The target is the Activator of photopigment and puc expression from Hyphomicrobiales, and the sequence shown may be one domain of it. The best-known protein of this name is a light-sensing bacterial regulator of photosynthesis genes. The binder is a minibinder of 77 residues.

Target sequence: MYRLFYMSTARRDLEKAEVNRMLAAAALKNSLMGITGAIGYDGERFAQILEGDKNDVTGLMETIRADNRHSGIVIIAEKTVERRIYEGWGMKHMDSLIFDDFESAMADA

Starting design: SSSAREQRIAELKQKLEDLIQAAKNAKIAVKILARLIRRSDPSEKRKNREVKEAYELAHTTLTRKIRKAKKDLREAQ

The predicted pose of the binder on its target:
Amino acid sequence: MYRLFYMSTARRDLEKAEVNRMLAAAALKNSLMGITGAIGYDGERFAQILEGDKNDVTGLMETIRADNRHSGIVIIAEKTVERRIYEGWGMKHMDSLIFDDFESAMADA
Amino acid sequence: SSSAREQRIAELKQKLEDLIQAAKNAKIAVKILARLIRRSDPSEKRKNREVKEAYELAHTTLTRKIRKAKKDLREAQ
């Protein structure tokens, strides 16, 4: 099991409704791919954790890098883990972008 | 032509904005990694230090690229 944490800058012209539709579609796609995680968005930045098979997470990360709806991607941390934190969530939406929540998740074994 | 010049200026402005945001994100990543390092076990600490150092270097590189992009934009205007 692999866990990856990244952050990026959202495009300035993205409307909140468009972001919500993007996140809903990603949650469904991730569920079908066996990927779980969480995402935060504060109107300026995305922060996301992805959990799953290493090859699947790495492949999804390549797709994310190519998405022109954000830029400035930084992979902050990645690790092999024994179990998921976000079991049952294709993508859990955090109410706000709070980096401590993502930092706590990445510190967990 | 005027239309071609306007297109180049718009492309240079977008490139500059992208570089500025990448540099900000690299700096934020450095701060997050500093906190994560304090919470990590010893093997994770070394890995996280290496990543933090990579983003510190990336920030330096991006600062240089931002200066060049600003110059290119001034010369195109």
């Amino acid at each position: 099991m692999y866990r990856l944490f990244y952050m990026s800058t959202a495009r300035r012209d993205l409307e909140k409704a468009e972001v919500n539709r993007m996140l809903a579609a990603a949650a469904l796609k991730n569920s079908l791919m066996g990927i779980t995680g969480a995402i935060g968005y504060d109107g300026e930045r995305f922060a996301q954790i992805l959990e799953g098979d290493k090859n699947d997470v790495t492949g999804l990360m390549e797709t994310i890098r190519a998405d022109n709806r954000h830029s400035g991607i930084v992979i902050i941390a990645e690790k092999t883990v024994e179990r998921r934190i976000y079991e049952g969530w294709g993508m859990k939406h955090m109410d706000s972008l709070i980096f401590d929540d993502f930092e706590s998740a990445m510190a967990d074994a | 032509s005027s239309s071609a010049r306007e297109q180049r200026i718009a492309e240079l402005k977008q490139k500059l904005e992208d570089l500025i945001q990448a540099a900000k994100n690299a700096k934020i990543a450095v701060k997050i990694l500093a906190r994560l390092i304090r919470r990590s076990d010893p093997s994770e600490k070394r890995k996280n230090r290496e990543v933090k150092e990579a983003y510190e270097l990336a920030h330096t590189t991006l600062t240089r690229k931002i200066r060049k992009a600003k110059k290119d934009l001034r010369e195109a205007q």

The target site combines three surfaces. One helix offers F99, D100, E103, S104, M106 and A107. Neighboring strands supply F5, M7, S8, T9, R45, V74, I75, I76, A77 and K79. Loops add R11, R12, E44, S71, G72 and A109. It is a greasy middle with charges around it: acids on the helix, mostly bases elsewhere. The binder meets it mainly through its helix 1, with helix 2 alongside.

No experimental measurements are used; structures and binding outcomes alike are computational predictions, and whether any design really binds is unknown. Each round tests substitutions on the baseline, the best design so far. Try to guess each answer before reading it.

## Round 1: R39Y

Does R39Y, on the binder's helix 1, cost us anything in predicted binding to the target?

Result: Yes, a large predicted loss; the baseline stays. R39 forms salt bridges with the target's D100 and E103, and hydrogen-bonds to and packs against S104. With Y39 the model settles on no reliable placement, so its new contacts are unknown. Tyrosine brings a bulky ring and no positive charge, and either change could be the problem.

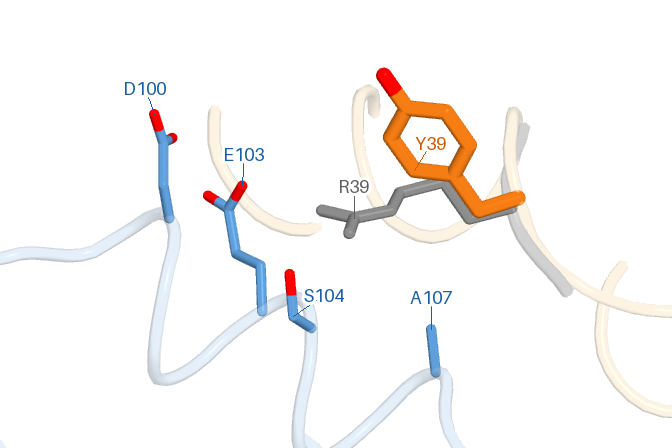
Close-up of R39Y, with the old side chain gray, the new one orange and target residues D100, E103, S104 and A107 blue. Here and below, any dashes link polar atoms that lie close in one sampled model; a bond that most other predictions lack is treated as absent in the text.

## Round 2: I28F

Tell me if I28F, on helix 1, compromises predicted binding.

Result: It does, and the predicted drop is large, so I28 stays. I28 packs against the target's M7, R45 and F99. For F28 the model gives no placement worth trusting. Phenylalanine is greasy too, but larger, so the likely trouble is size.

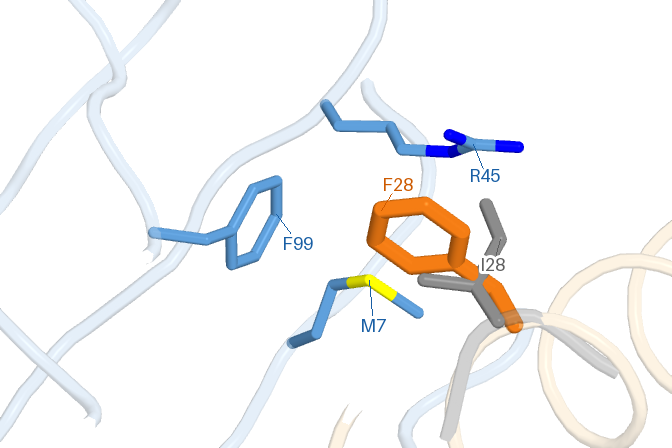
Close-up of I28F, with target residues M7, R45 and F99.

## Round 3: E17K

Is E17K, on helix 1, likely to strengthen binding?

Result: No, it is predicted to weaken it plainly, and the baseline is unchanged. E17 makes a salt bridge with the target's R12. K17 puts a positive charge near that arginine, and the two probably repel. The binder's R39 also loses its salt bridge with E103, which the contacts alone don't explain.

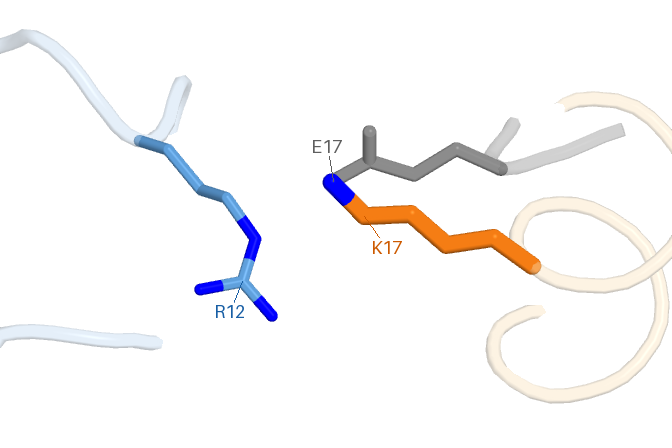
Close-up of E17K, with target residue R12.

## Round 4: L33F

Quick sanity check on L33F, on helix 1: predicted gain, loss, or wash?

Result: Loss, and a large one by prediction; L33 is kept. L33 packs on the target's I76. The model finds no dependable position for F33, so there are no new contacts to read. The bigger aromatic ring may not fit where leucine did.

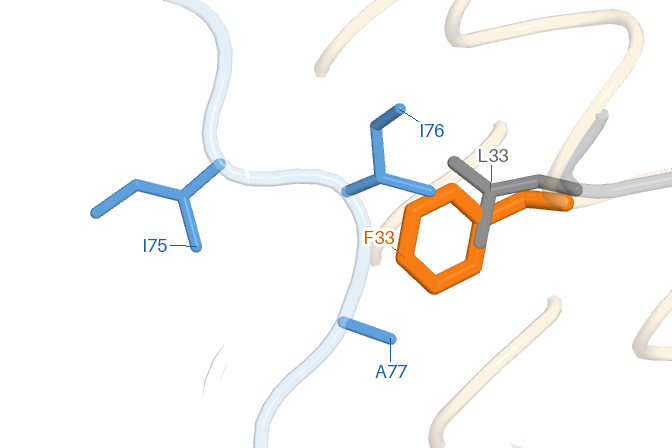
Close-up of L33F, the variant laid onto the earlier design's pose, with target residues I75, I76 and A77.

## Round 5: E17D/A22I/Y55S

Does E17D/A22I/Y55S, two substitutions on helix 1 and one on helix 2, cost us any predicted binding?

Result: Yes, a plain predicted loss, and none of the three is carried forward. D17 loses R12 and only grazes S71. I22 gains packing on G72, where A22 had no lasting contact. S55 gives up Y55's packing on V74 and its hydrogen bond to the backbone of I75. Aspartate and serine are shorter than the residues they replace, which may explain the lost reach, but the round can't divide the blame.

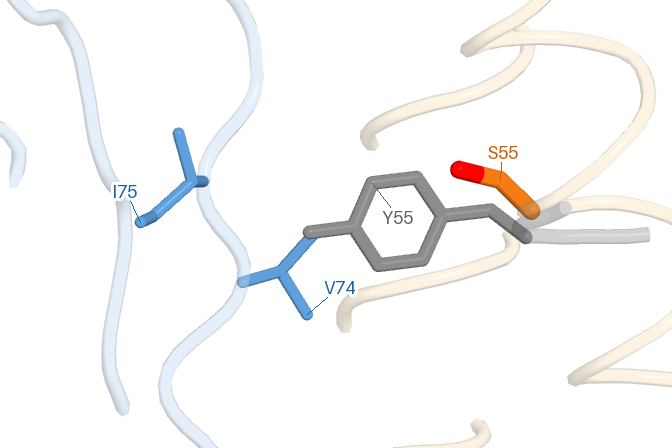
Close-up of Y55S, with target residues V74 and I75.

## Round 6: A26V/I28M/L33H

Tell me if A26V/I28M/L33H, all on helix 1, compromises predicted binding.

Result: Yes, heavily, according to the prediction; the baseline holds its place. Before the change, A26 lightly touches the target's V74, I28 packs on M7, R45 and F99, and L33 packs on I76. Afterward the model has no trustworthy placement for any of the three. Histidine is more polar than leucine, a doubtful match for I76, but no single substitution can be singled out.

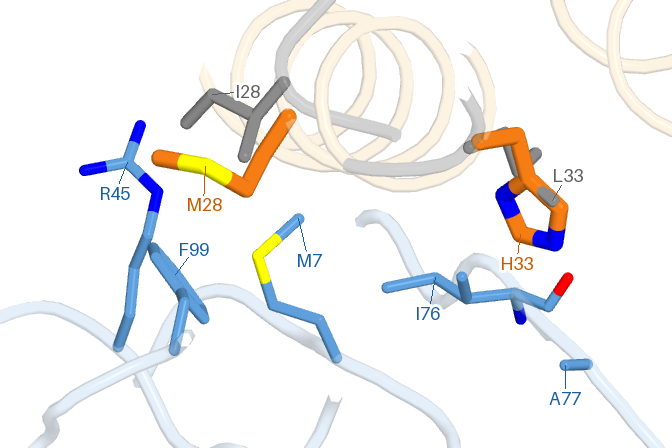
Close-up of I28M and L33H, the variant laid onto the earlier design's pose, with target residues M7, R45, I76, A77 and F99.

## Round 7: E44D/N48Y/R67K

Is E44D/N48Y/R67K, all on helix 2, likely to strengthen binding?

Result: Yes, likely: a plain predicted gain, and all three join the baseline. E44 only brushes the target's K79, while D44 forms a salt bridge with it. N48 has no stable contact; Y48 packs on A77 and hydrogen-bonds to the backbone of M106. Position 67 touches nothing before or after. The new charge pairing and aromatic packing plausibly help, though the round doesn't separate them.

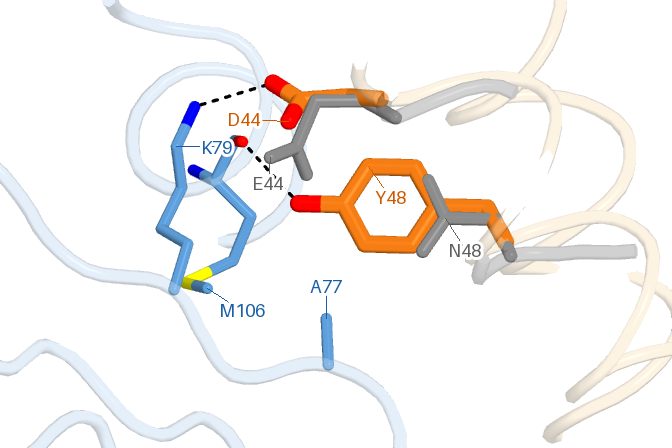
Close-up of N48Y and E44D, with target residues A77, K79 and M106.

## Round 8: Q21H

Quick sanity check on Q21H, on helix 1: predicted gain, loss, or wash?

Result: Gain, a plain one by prediction, and H21 enters the baseline. Q21 packs on the target's T9 and hydrogen-bonds to it. H21 keeps the packing but trades that hydrogen bond for one to S71. Nearby, the binder's A29 now packs on V74. One hydrogen bond replaces another, so the added A29 packing may account for some of the gain.

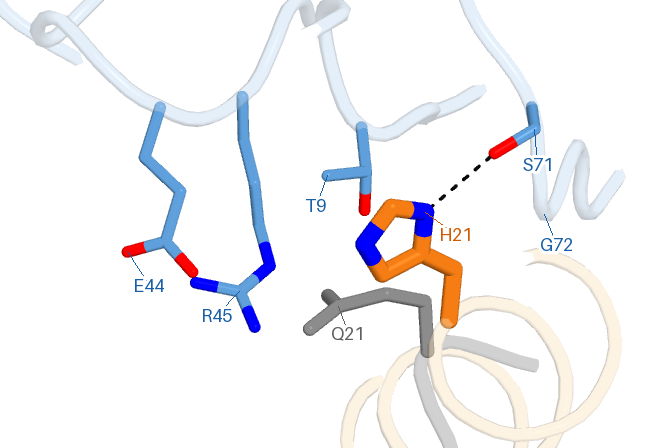
Close-up of Q21H, with target residues T9, E44, R45, S71 and G72.

## Round 9: A26L/L36F

Does A26L/L36F, both on helix 1, cost us anything in predicted binding?

Result: Yes, a large predicted loss, so the baseline is untouched. The substituted residues themselves look busy: L26 packs on the target's V74, and F36 packs on F5, A77, E103 and M106, though it drops L36's contact with A107. The damage shows next door. N25 loses its hydrogen bond to R45 and its packing on V74, and A29 loses V74 too. Two larger side chains may be crowding their neighbors.

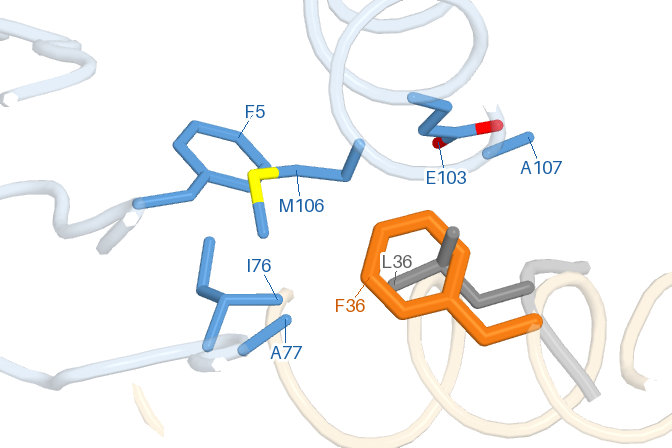
Close-up of L36F, with target residues F5, I76, A77, E103, M106 and A107.

## Round 10: A22Y/I28P/V51Y

Tell me if A22Y/I28P/V51Y, two on helix 1 and one on helix 2, compromises predicted binding.

Result: Yes, plainly, as predicted; the baseline remains. Y22 packs on the target's G72, I73 and V74, and Y51 packs on A77 and E78 with a hydrogen bond to E78. D18 also gains a hydrogen bond to the backbone of G72. Against that, P28 keeps M7 but loses R45, and packing disappears between A29 and V74, R39 and A107, and Y55 and I75. Proline tends to disrupt helices, which may outweigh the new contacts.

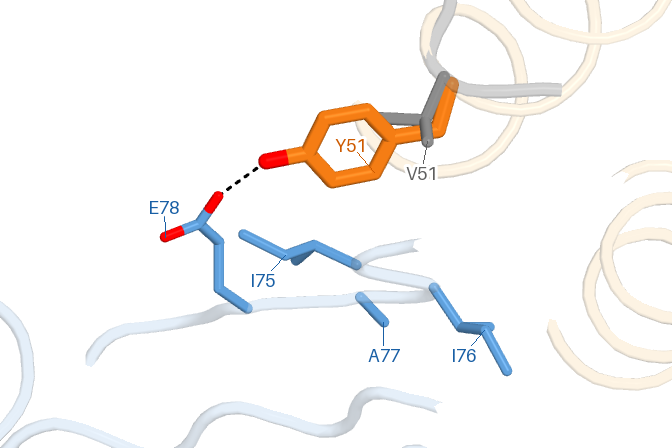
Close-up of V51Y, with target residues I75, I76, A77 and E78.

## Round 11: K24E/V51T

Is K24E/V51T, one on helix 1 and one on helix 2, likely to strengthen binding?

Result: Yes, likely, with a plain predicted gain; both are carried forward. K24 barely meets the target's R45, a residue of the same charge. E24 forms a salt bridge with R45, despite sitting near the like-charged E44. T51 keeps the same faint touch on I75 and I76 that V51 had, and R39 loses its packing on A107. The new salt bridge is the clearest improvement in the contacts, but the two substitutions aren't tested apart.

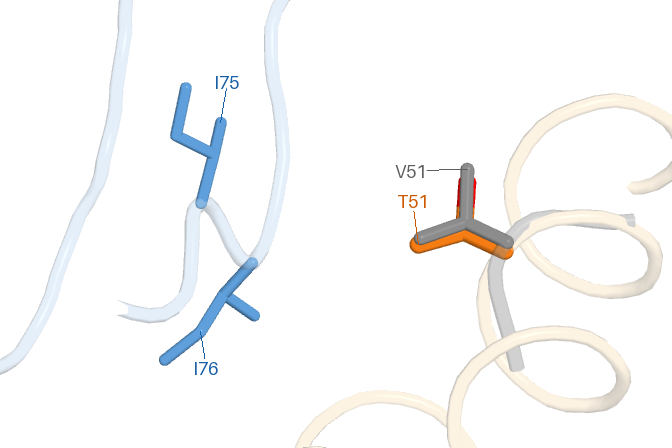
Close-up of V51T, with target residues I75 and I76.

## Round 12: I32L/S40A/T51S

Quick sanity check on I32L/S40A/T51S, in helix 1, a loop and helix 2: predicted gain, loss, or wash?

Result: Loss, a plain one by prediction, and the baseline keeps its residues. L32 still packs on the target's F5, I76 and F99 but no longer on E103. A40 retains a slight touch on A107 and loses the one on M106. S51 loses its faint contacts with I75 and I76. Leucine is as greasy as isoleucine but differently shaped, so shape may matter at 32; the round can't confirm it.

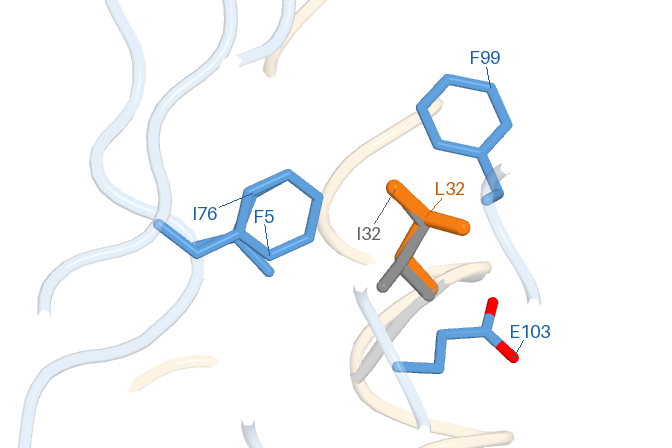
Close-up of I32L, with target residues F5, I76, F99 and E103.

## Round 13: A22Y/L36N

Does A22Y/L36N, both on helix 1, cost us any predicted binding?

Result: Yes, a large predicted loss; neither is kept. Y22 gains packing on the target's G72 and V74. L36 packs on E103, M106 and A107, whereas N36 only grazes I76 and E103. R39 loses its packing on E103 and its hydrogen bond to S104, and Y48 loses its hydrogen bond to the backbone of M106. Polar asparagine is probably a poor stand-in for leucine on this greasy patch.

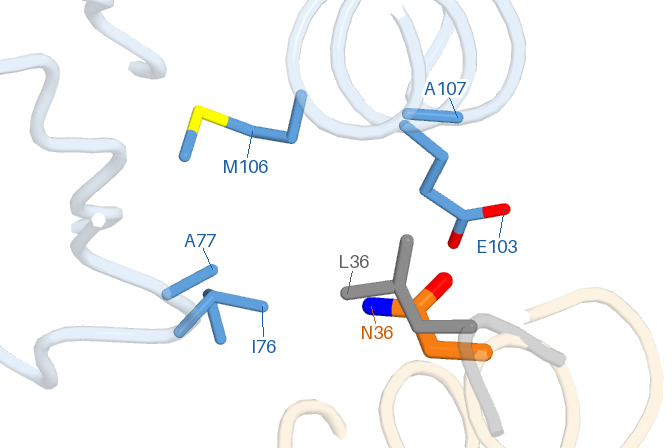
Close-up of L36N, with target residues I76, A77, E103, M106 and A107.

## Round 14: E17K/A22I/L36E

Tell me if E17K/A22I/L36E, all on helix 1, compromises predicted binding.

Result: Yes, severely, by prediction, and the baseline stands. It gives up E17's salt bridge with the target's R12 and L36's packing on E103, M106 and A107, and the model offers no reliable placement for the new residues. K17 would bring positive charge toward R12, and E36 negative charge toward E103, so repulsion is a fair suspicion at both.

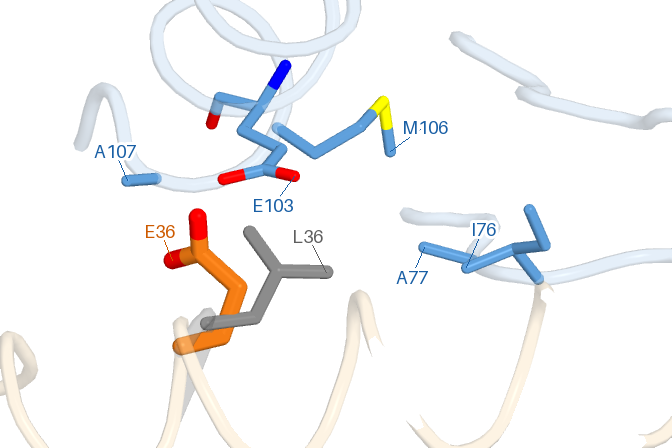
Close-up of L36E, the variant laid onto the earlier design's pose, with target residues I76, A77, E103, M106 and A107.

## Round 15: A29W

Is A29W, on helix 1, likely to strengthen binding?

Result: No, it probably weakens it, with a large predicted loss; A29 stays. The small A29 packs on the target's V74. The model can't place W29 with confidence. Tryptophan is far larger than alanine, and there may be no room for it.

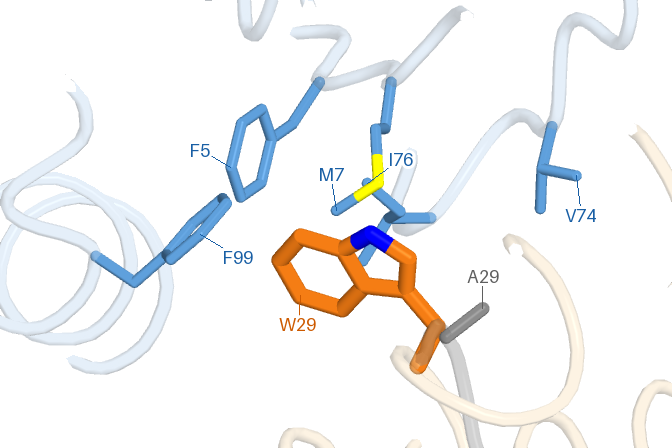
Close-up of A29W, with target residues F5, M7, V74, I76 and F99.

## Round 16: N25L

Quick sanity check on N25L, on helix 1: predicted gain, loss, or wash?

Result: Loss, plain in the prediction, so N25 is retained. N25 packs on the target's M7 and V74 and hydrogen-bonds to T9, R45 and the backbone of G72. L25 packs more widely, on M7, S8, G72, I73 and V74, but its side chain can't hydrogen-bond. A29 also loses V74. The extra greasy contact apparently doesn't repay the lost polar ones.

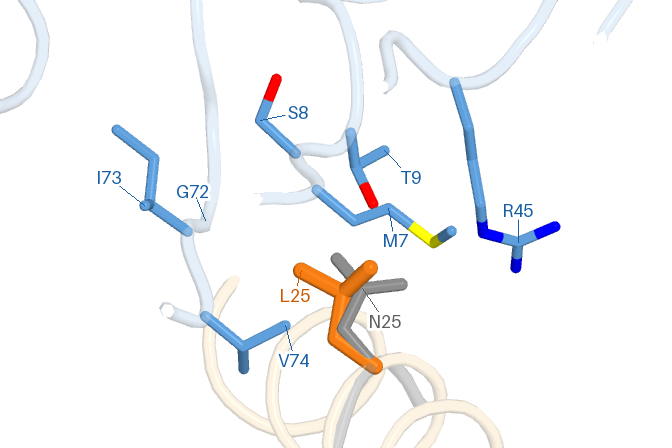
Close-up of N25L, with target residues M7, S8, T9, R45, G72, I73 and V74.

## Round 17: L36P

Does L36P, on helix 1, cost us anything in predicted binding?

Result: Yes, a large predicted loss, and L36 remains. P36 has no lasting contact with the target, where L36 packs on E103, M106 and A107. I32 loses its packing on E103, and R39 loses both its packing and its salt bridge there. Proline's tendency to break helices would fit this wider damage.

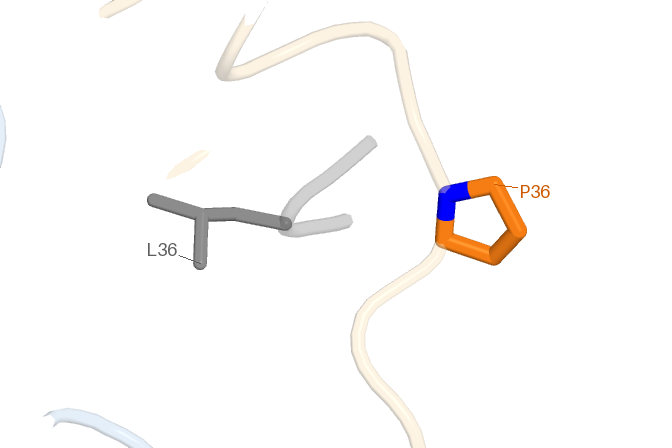
Close-up of L36P, the old binder laid onto the new pose, with no target residue close enough to be drawn.

## Round 18: Q14N/R39A

Tell me if Q14N/R39A, both on helix 1, compromises predicted binding.

Result: No, predicted binding is about the same, and the baseline is kept. N14 loses Q14's slight touch on the target's R11. A39 gives up R39's packing and salt bridge with E103 and its packing and hydrogen bond with S104, leaving a faint touch on A107. The contacts don't explain why so much can go at so little cost. Set beside R39Y, though, the result suggests that tyrosine's bulk hurts more than the missing charge.

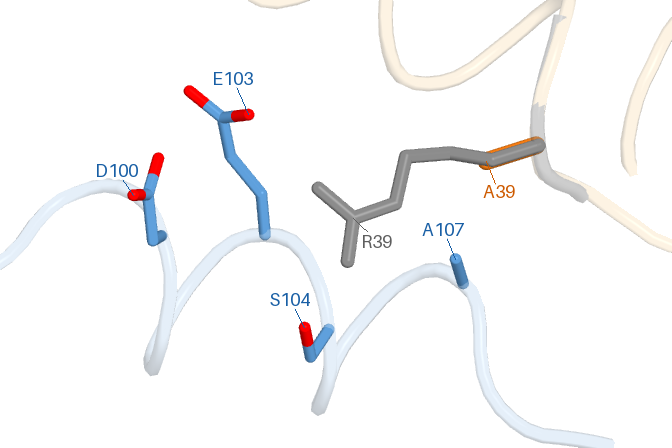
Close-up of R39A, with target residues D100, E103, S104 and A107.

## What this target wants from a binder

The overall best is the baseline left by round 11, carrying Q21H/K24E/E44D/N48Y/V51T/R67K. It is predicted to bind far better than the starting design.

Final design: SSSAREQRIAELKQKLEDLIHAAENAKIAVKILARLIRRSDPSDKRKYRETKEAYELAHTTLTRKIKKAKKDLREAQ

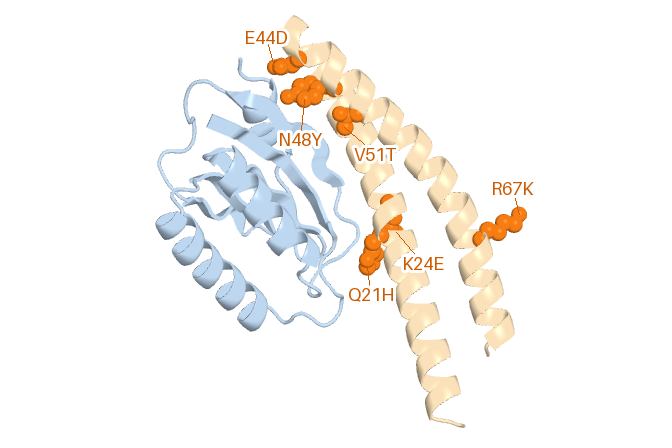
The whole final complex, with the target pale blue, the binder pale orange and the side chains that differ from the start as orange spheres.

The predictions favor a greasy stripe on helix 1, made of I28, I32, L33 and L36, against the target's strands and the helix bearing E103 and M106. Keep these residues as they are: every replacement tried there loses. The evidence is firmest for I28F, L33F and L36P, which are tested alone; I32L comes only in a group. Avoid proline within helix 1, and polar or acidic residues at 36.

Keep position 29 small, since tryptophan is predicted to fail there. Keep N25 for its hydrogen bonds, which leucine can't replace.

Around the edge, opposite charges look best. An acid at 17 suits R12, and lysine there is predicted to hurt. E24 facing R45 and D44 facing K79 both arrive in winning groups, so their own shares are unproven. So is that of Y48, which pairs packing with a hydrogen bond. H21 is supported by a test of its own.

R39 looks useful but not essential: alanine is tolerated alongside Q14N, while tyrosine is not. At 22, larger residues add contacts yet appear only in losing groups. More contact, then, is not a reliable sign of better predicted binding.